# An antibody against a polar helical face of a response regulator

A protein surface rich in charges and amides is already well served by water, and a binder must replace that water with partners that are at least as good. The target here, a response regulator from an unclassified Bradyrhizobium (possibly a single domain of it), poses this problem across helices, adjoining loops and part of a strand.

Target sequence: MGQGTPIAPTNPLAGKRILIVEDEYFLADDLADEFRRLGADVIGPVSEVVEAQKALQLGRPIDAALLDINLRSEMIFPFARALRERDIFFIFTTGYDKTSIRPEFADVPLWEKPLDIRAFTKGVAELLKGR

Starting antibody Fv: VH: EVQLVQSGAEVKKPGASVKVSCKASGYIDDDDVTYWVRQAPGQGLEWIGEISPSRGTANFNEKFKSRATLTVDTSTSTAYLELSSLRSEDTAVYYCARLDEDGYWGQGTLVTVSS VL: DIQMTQSPSSLSASVGDRVTITCKASQNIFELLAWFQQKPGKAPKGLIYSASYLPSGVPSRFSGSGSGTDFTLTISSLQPEDFATYYCQQFLSSSRTFGQGTKVEIK

Predicted complex (target, then binder):
């Protein structure tokens, strides 16, 4: 038999600040709880893009952002561009197909609703680990 | 309540470096970002950069990126701006700030660069 | 670099006047604009975030509007303590830039 598998960290997101931009109350709350269980500090969740913009204006540290493109897309995409300017990792969630994503964000991870909360947050944690 | 106290005025020659300190008199959270701005005499505000102590990373105005260093010493609650290769146009009042909900600013530090 | 141009560079007004200051960006910055106030001999302070949102503690006579490239700060009824220089700042870019400032003088 091979060697033992290394034990994964119990808090893989310890020290990470995760911004959640989601207007569906229970989904946002469930996401926040699961990210906190993985050790993250959650910014928000916020249900309005202007509150996310405030965090950026104040220079608050953000390690990753979860952006619901079903929210005011005319405000979400400019915010995503500002995150990209700062080399901040972000992903999109949607109830729509990929045709609503602007071409400039075609390389951004996209997760379709309904979300499996544990699989989703684990997936985000793995993407942050490669960074 | 946080108060930001900056180091005293400095006089420097062209080509030298200056290090301005910004000490918080209250507790500093790891999430607190320090903002640096300068203002030449009779001129407007110029953003220099910002730093998060929890991240240790900084964002800079492109103009200063090659000459500016931002650091935080969390054990003394003190942020530092170091500006190298000084020129006469670097003569300014340098401000630090915490732009969280309360918006605290330091009193400013005059740096004069003259031959 | 995104250039921010304010106008006028200075103005004089009486207590009670409505004052309007404009800020123009060299490219579309959407709503990613802040306004700051600086009184003579003092450090600046924030007034407006995201072009139009007023933080708590800022008097309601201040308001902001605009999007894209054209932005306005309005003081609905000028008070003696509003004698200051006002700056816009874009935060779309990681290299933030201020406007040149607008000095408001009370007659």
């Amino acid at each position: 038999m091979g060697q033992g598998t290394p034990i994964a960290p119990t808090n893989p997101l310890a020290g990470k600040r995760i911004l959640i931009v989601e207007d569906e109350y229970f989904l946002a709350d469930d996401l926040a709880d699961e990210f906190r269980r993985l050790g993250a500090d959650v910014i928000g969740p916020v249900s309005e893009v202007v509150e996310a913009q405030k965090a950026l204006q104040l220079g608050r540290p953000i390690d990753a952002a979860l952006l619901d493109i079903n929210l005011r897309s005319e405000m979400i995409f400019p915010f995503a561009r500002a995150l990209r300017e700062r080399d901040i990792f972000f992903i999109f969630t949607t109830g729509y197909d990929k045709t609503s994503i602007r071409p400039e964000f075609a390389d951004v991870p996209l997760w379709e609703k309904p979300l499996d909360i544990r699989a989703f947050t684990k997936g985000v944690a793995e993407l942050l680990k490669g960074r | 309540e946080v108060q930001l106290v900056q180091s005293g005025a400095e006089v420097k020659k062209p080509g030298a470096s200056v290090k301005v300190s910004c000490k918080a008199s209250g507790y500093i959270d790891d999430d607190d970002v320090t903002y640096w701005v300068r203002q030449a005499p009779g001129q407007g505000l110029e953003w220099i950069g910002e730093i998060s102590p929890s991240r240790g990373t900084a964002n800079f105005n492109e103009k200063f990126k090659s000459r500016a260093t931002l650091t935080v010493d969390t054990s003394t609650s003190t942020a530092y701006l170091e500006l190298s290769s000084l020129r006469s146009e670097d003569t300014a009042v340098y401000y630090c700030a915490r732009l969280d909900e309360d918006g605290y600013w330091g009193q400013g530090t005059l740096v004069t660069v003259s031959s | 670099d995104i250039q921010m141009t304010q106008s006028p560079s200075s103005l004089s007004a009486s207590v009670g006047d409505r004052v309007t200051i404009t800020c123009k960006a060299s490219q579309n910055i959407f709503e990613l604009l802040a306004w700051f106030q600086q009184k003579p001999g003092k450090a600046p302070k924030g007034l407006i975030y995201s072009a139009s949102y007023l933080p708590s503690g800022v008097p309601s006579r201040f308001s902001g509007s605009g999007s894209g490239t054209d932005f306005t700060l309005t003081i609905s009824s000028l008070q003696p303590e509003d004698f200051a220089t006002y700056y816009c700042q874009q935060f779309l870019s990681s290299s933030r830039t201020f406007g040149q400032g607008t000095k408001v003088e009370i007659k």

The prefixes H: and L: mark the binder's heavy and light chains, and unprefixed residues belong to the target. Numbering runs sequentially along each chain. All structures and outcomes come from computation, not from an assay.

At the outset, the light chain lies along the helices bearing Q53, Q57, P78 and R86. The heavy chain covers G59 and P61 and forms salt bridges to R17 and D63. Each trial is compared with the parent sequence, the best design up to that point.

## The flanks of the site

Trial 1 makes L:F30W+L:L92Y, and computed binding is essentially unchanged. Tryptophan rests on P78 and R81 as phenylalanine does, while tyrosine keeps the leucine's contact with A82 and backbone hydrogen bond to R86. The larger rings find no new partners, and neither is retained.

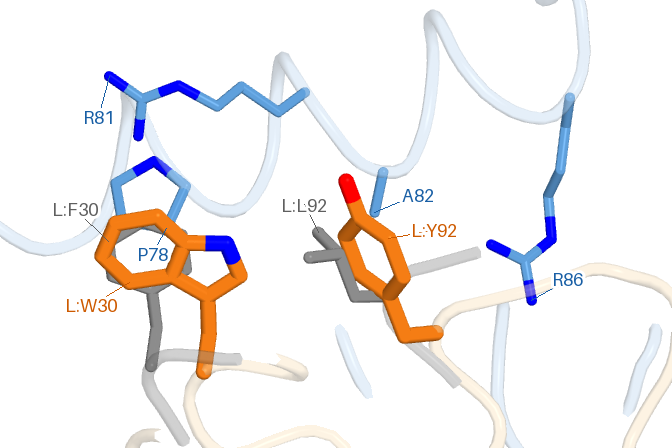
L:F30W+L:L92Y beside P78, R81, A82 and R86, with old side chains in gray, new ones in orange and target residues in blue. In every panel, a dashed line is a polar contact in that particular model; the text follows the consensus of the predictions, so the two can differ.

With H:D32Y in trial 2, computed binding goes up. The aspartate in CDR-H1 has no steady partner, whereas tyrosine packs against R60, probably because a flat ring suits arginine's long chain and planar tip. H:R55 also gains a hydrogen bond to the G15 backbone. The tyrosine joins the parent sequence.

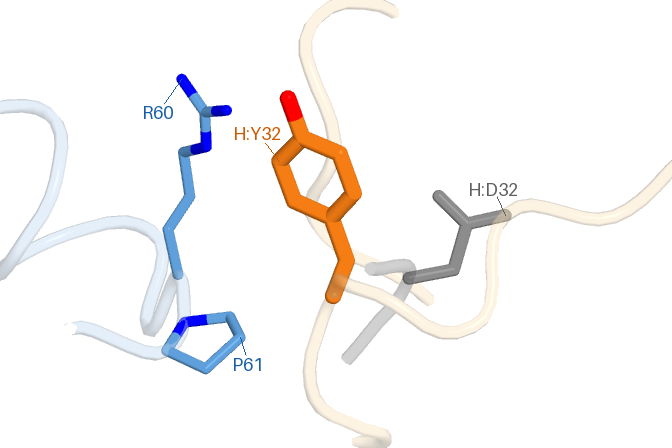
H:D32Y with R60 and P61.

Trial 3, H:V33Y+H:L99S, scores level with the parent sequence. The tyrosine extends the valine's contact from G59 to R60 and P61 and adds a backbone hydrogen bond, and the serine settles against L58. The extra contacts bring no net gain, so the pair is left behind.

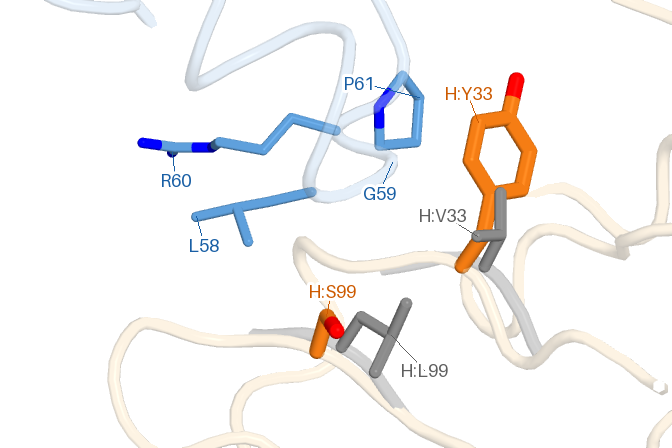
H:V33Y+H:L99S along L58, G59, R60 and P61.

## The light chain around Q53 and Q57

In trial 4, L:E31Y+L:A34E sends computed binding sharply down. The model cannot place the variant reliably, so only the old contacts offer clues: L:E31 grazes M75 and L:A34 packs against Q57. A carboxylate may be hard to bury where a methyl group fits, though the tyrosine could also contribute.

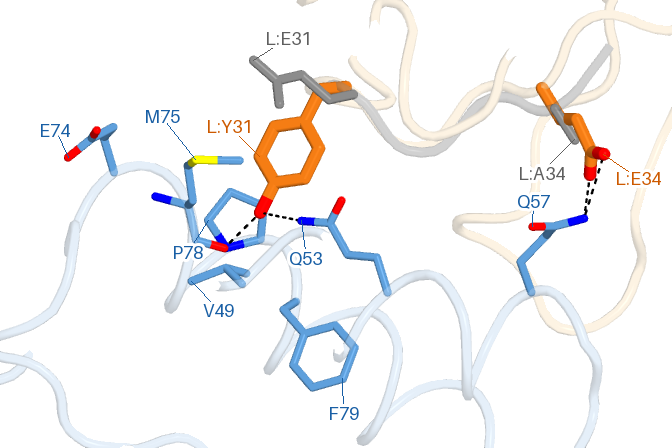
L:E31Y+L:A34E near Q53, Q57, M75 and P78.

Trial 5 introduces H:D31S+L:F91R and scores far below the parent sequence, with no dependable docked structure. Serine cannot keep the salt bridge to R17. Arginine replaces a ring lying on L56 and Q57 and brings positive charge near R86. Either could be costly.

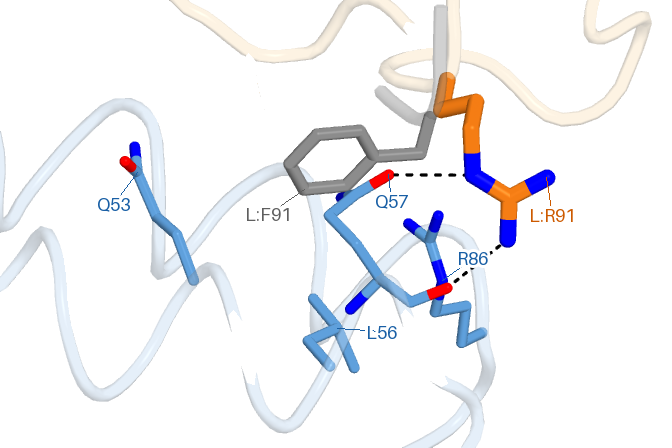
L:F91R among Q53, L56, Q57 and R86.

The L:S50M+L:S94L variant of trial 6 is expected to be a much weaker binder, and its position on the target is uncertain. L:S50 hydrogen-bonds to Q53, which the bulkier methionine, lacking a hydroxyl, is ill suited to do. L:S94 only brushes E85 and R86, but its share of the loss is unresolved.

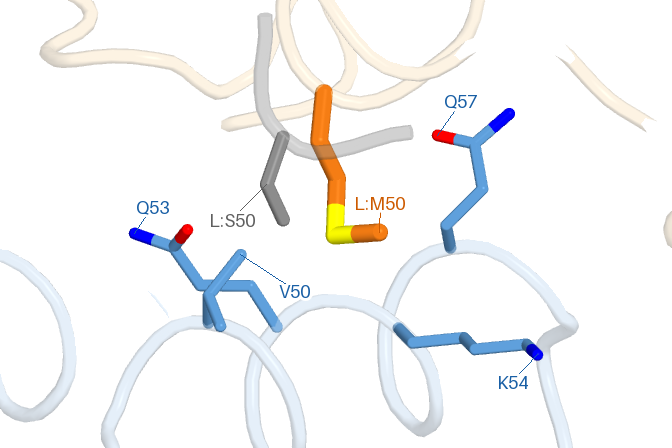
L:S50M beside V50, Q53, K54 and Q57.

Trial 7 combines H:Y32N+L:L32Y, and computed binding holds about steady. The light-chain tyrosine reaches beyond Q53 to P78, F79 and A82, and hydrogen-bonds to the F79 backbone. The heavy-chain asparagine nearly lets go of R60. A gain may be cancelling a loss, and the parent sequence stands.

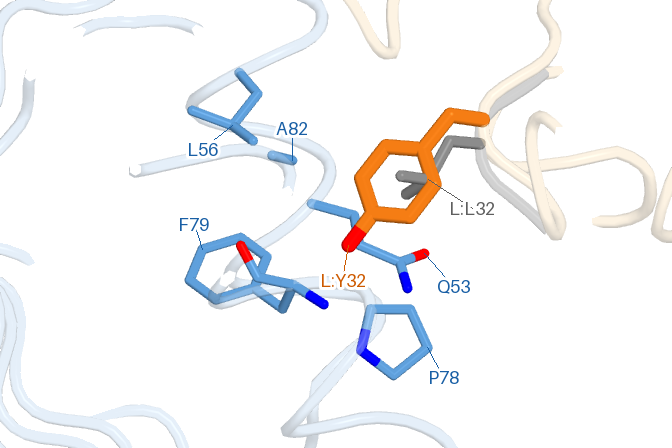
L:L32Y with Q53, L56, P78, F79 and A82.

## CDR-L3 and its surroundings

Trial 8, L:L92Y+L:S94K, scores above the parent sequence, and both substitutions are kept. Tyrosine adds packing on R81 to the existing contacts with A82 and R86, while lysine only skims R86. Because L:L92Y also appears in the neutral first trial, the gain may depend on the lysine or on the changed background.

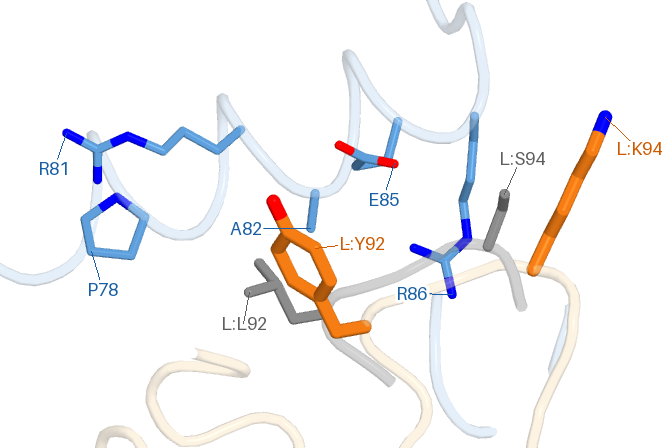
L:L92Y+L:S94K near P78, R81, A82, E85 and R86.

For L:Y49R+L:R96Y in trial 9, computed binding falls steeply. The framework tyrosine spans V50, K54 and Q57, but arginine retains only Q57. At L:96, hydrogen bonds to the L56 and Q57 backbone give way to contacts with R86. Arginine is a good donor for carbonyls at a helix end, a role tyrosine probably cannot fill. New heavy-chain bonds to G59 and R60 do not compensate.

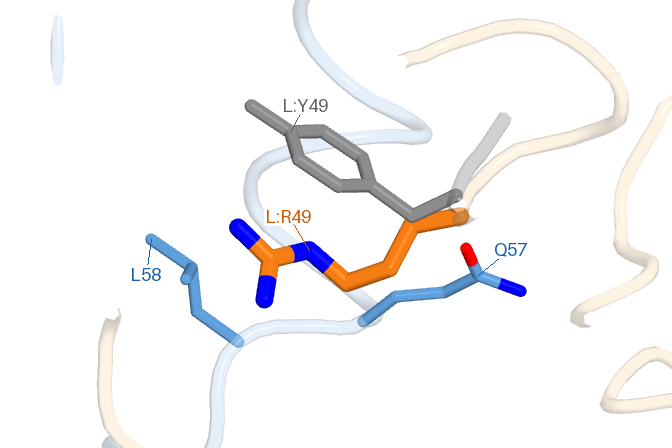
L:Y49R near Q57 and L58, with the old binder laid onto the new pose.

Trial 10 tests H:L99S+L:F91Q, which is expected to bind far more weakly and yields no trustworthy arrangement of the complex. H:L99 has little target contact, and its serine is tolerated in trial 3. Suspicion therefore falls on losing the L:F91 ring from Q53, L56 and Q57, consistent with trial 5, though neither trial isolates it.

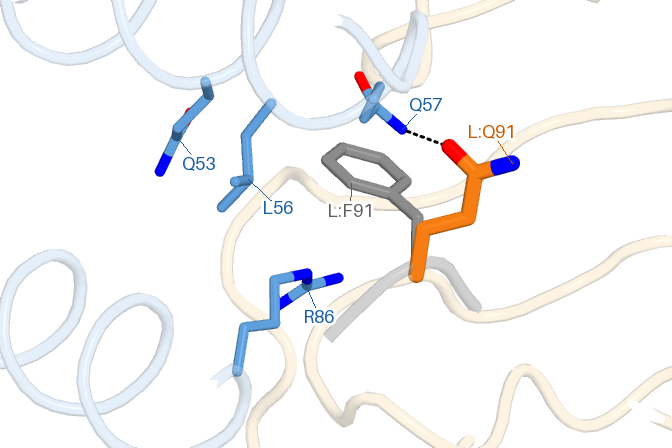
L:F91Q among Q53, L56, Q57 and R86.

Computed binding goes down with L:K94L alone in trial 11. Leucine actually packs more closely on R86 than lysine does, so the contacts do not explain the result. Lysine may better suit a wet edge near the acidic E85, and it stays.

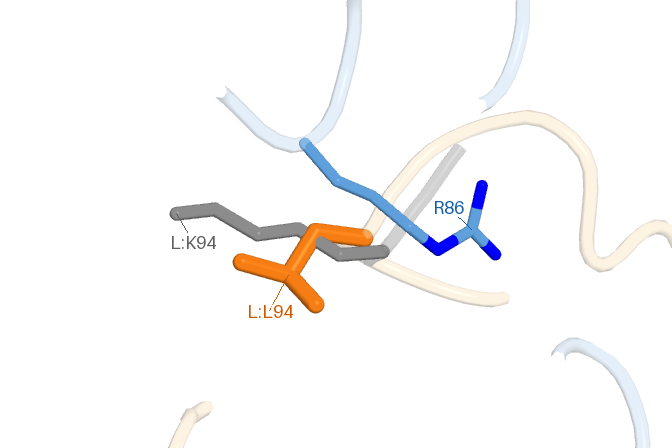
L:K94L next to R86.

## CDR-H2 and the light-chain aromatics

Trial 12, H:R55K+L:Y53R, scores below the parent sequence. Lysine preserves the bonds to D63 and the G15 backbone but loses arginine's packing on P61. L:R53 still touches V50, although L:Y49 slips off it and L:F30 leaves R81. Keeping charge pairs apparently does not suffice when packing thins.

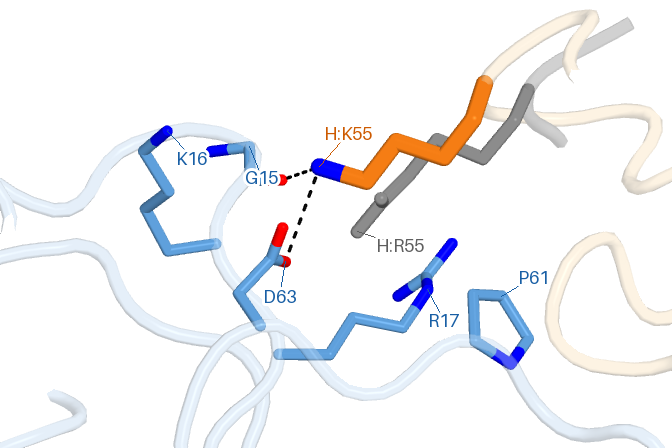
H:R55K with G15, K16, R17, P61 and D63.

The variant in trial 13, L:F30Y+L:L32Y, is expected to be a stronger binder and becomes the parent sequence. L:Y30 stays on P78 while releasing R81, and L:Y32 adds F79 to the leucine's contact with Q53. Nearby, L:Y92 gains a hydrogen bond to the P78 backbone and L:K94 meets E85. Unlike in trial 7, H:Y32 remains in place, which may let a light-chain benefit show.

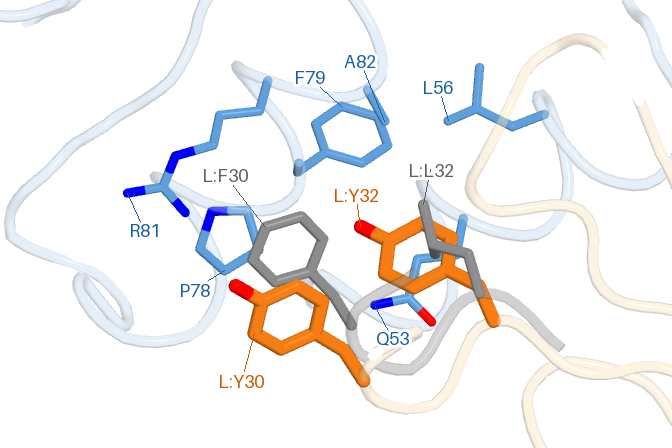
L:F30Y+L:L32Y beside Q53, P78, F79, R81 and A82.

Trial 14 makes L:Y32H, and computed binding drops sharply. Histidine touches Q53 but falls short of F79. L:E31 also loses its hold on Q53, and L:Y92 its bond to P78. This single substitution suggests that tyrosine's size and reach support the neighboring contacts as well as its own.

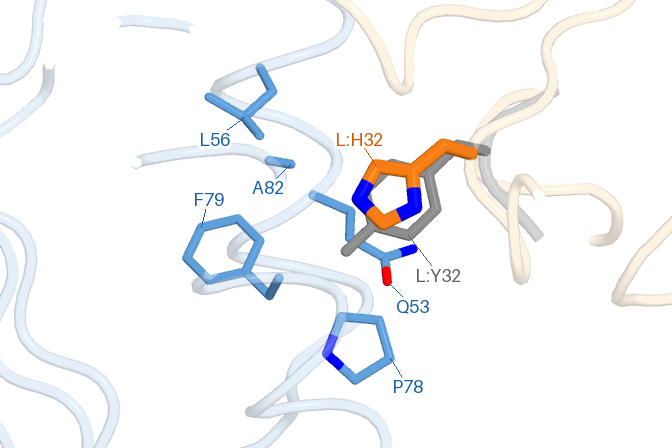
L:Y32H with Q53, L56, P78, F79 and A82.

## Beside the helix end at Q57

L:S50G+L:R96D, in trial 15, scores far below the parent sequence and finds no reliable placement. Glycine removes the hydroxyl that bonds to Q53. Aspartate puts negative charge where arginine donates hydrogen bonds to the L56 and Q57 backbone. Both losses echo earlier trials, but their effects cannot be separated.

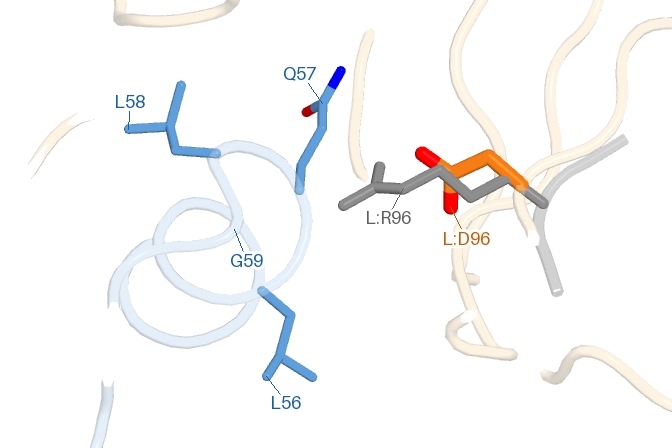
L:R96D near L56, Q57, L58 and G59.

In trial 16, H:Y35W raises computed binding and is kept. Tyrosine has no steady target contact, and tryptophan only grazes Q57. L:S50 gains packing on V50, while L:A34 and L:Y49 lose theirs on Q57. These contacts give no clear explanation, though the larger ring may adjust how the two chains sit together.

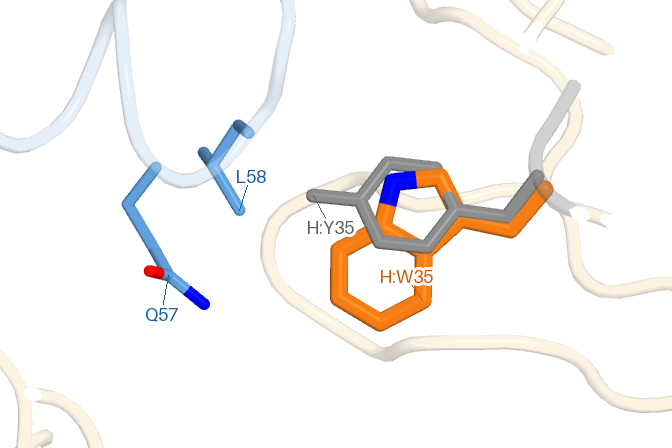
H:Y35W near Q57 and L58.

## The assembled interface

The best design carries H:D32Y+H:Y35W+L:F30Y+L:L32Y+L:L92Y+L:S94K. It scores far above the starting antibody, and its interface is predicted with confidence.

Final sequence: VH: EVQLVQSGAEVKKPGASVKVSCKASGYIDDDYVTWWVRQAPGQGLEWIGEISPSRGTANFNEKFKSRATLTVDTSTSTAYLELSSLRSEDTAVYYCARLDEDGYWGQGTLVTVSS VL: DIQMTQSPSSLSASVGDRVTITCKASQNIYEYLAWFQQKPGKAPKGLIYSASYLPSGVPSRFSGSGSGTDFTLTISSLQPEDFATYYCQQFYSKSRTFGQGTKVEIK

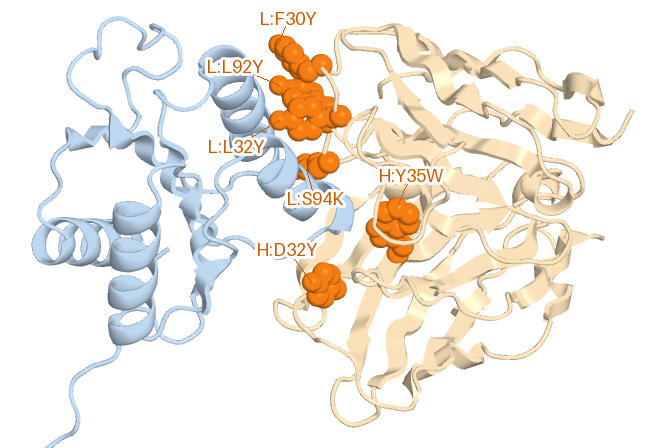
The whole final complex, with the target in pale blue, the binder in pale orange and side chains that differ from the start as orange spheres.

The predictions favor aromatic packing combined with well-placed hydrogen bonds. The clearest preferences, from single substitutions, are tyrosine over aspartate at H:32 against R60, tyrosine over histidine at L:32 between Q53 and F79, tryptophan over tyrosine at H:35, and lysine over leucine at L:94. Tyrosines at L:30 and L:92 complete the cover around P78.

Paired substitutions argue, less directly, for keeping rings at L:91 on L56 and Q57 and at L:49 and L:53 along the same helix. They also favor small residues at L:34 and L:50, the latter with a hydroxyl for Q53, and arginine at L:96 facing the helix-end backbone. On the heavy chain, H:D31 and H:R55 supply the countercharges for R17 and D63.

The changes to avoid are those that crowd the Q53–Q57 surface, put acids against it, or trade its covering rings for flexible polar side chains. Added contact area alone is a poor guide to computed binding at this site.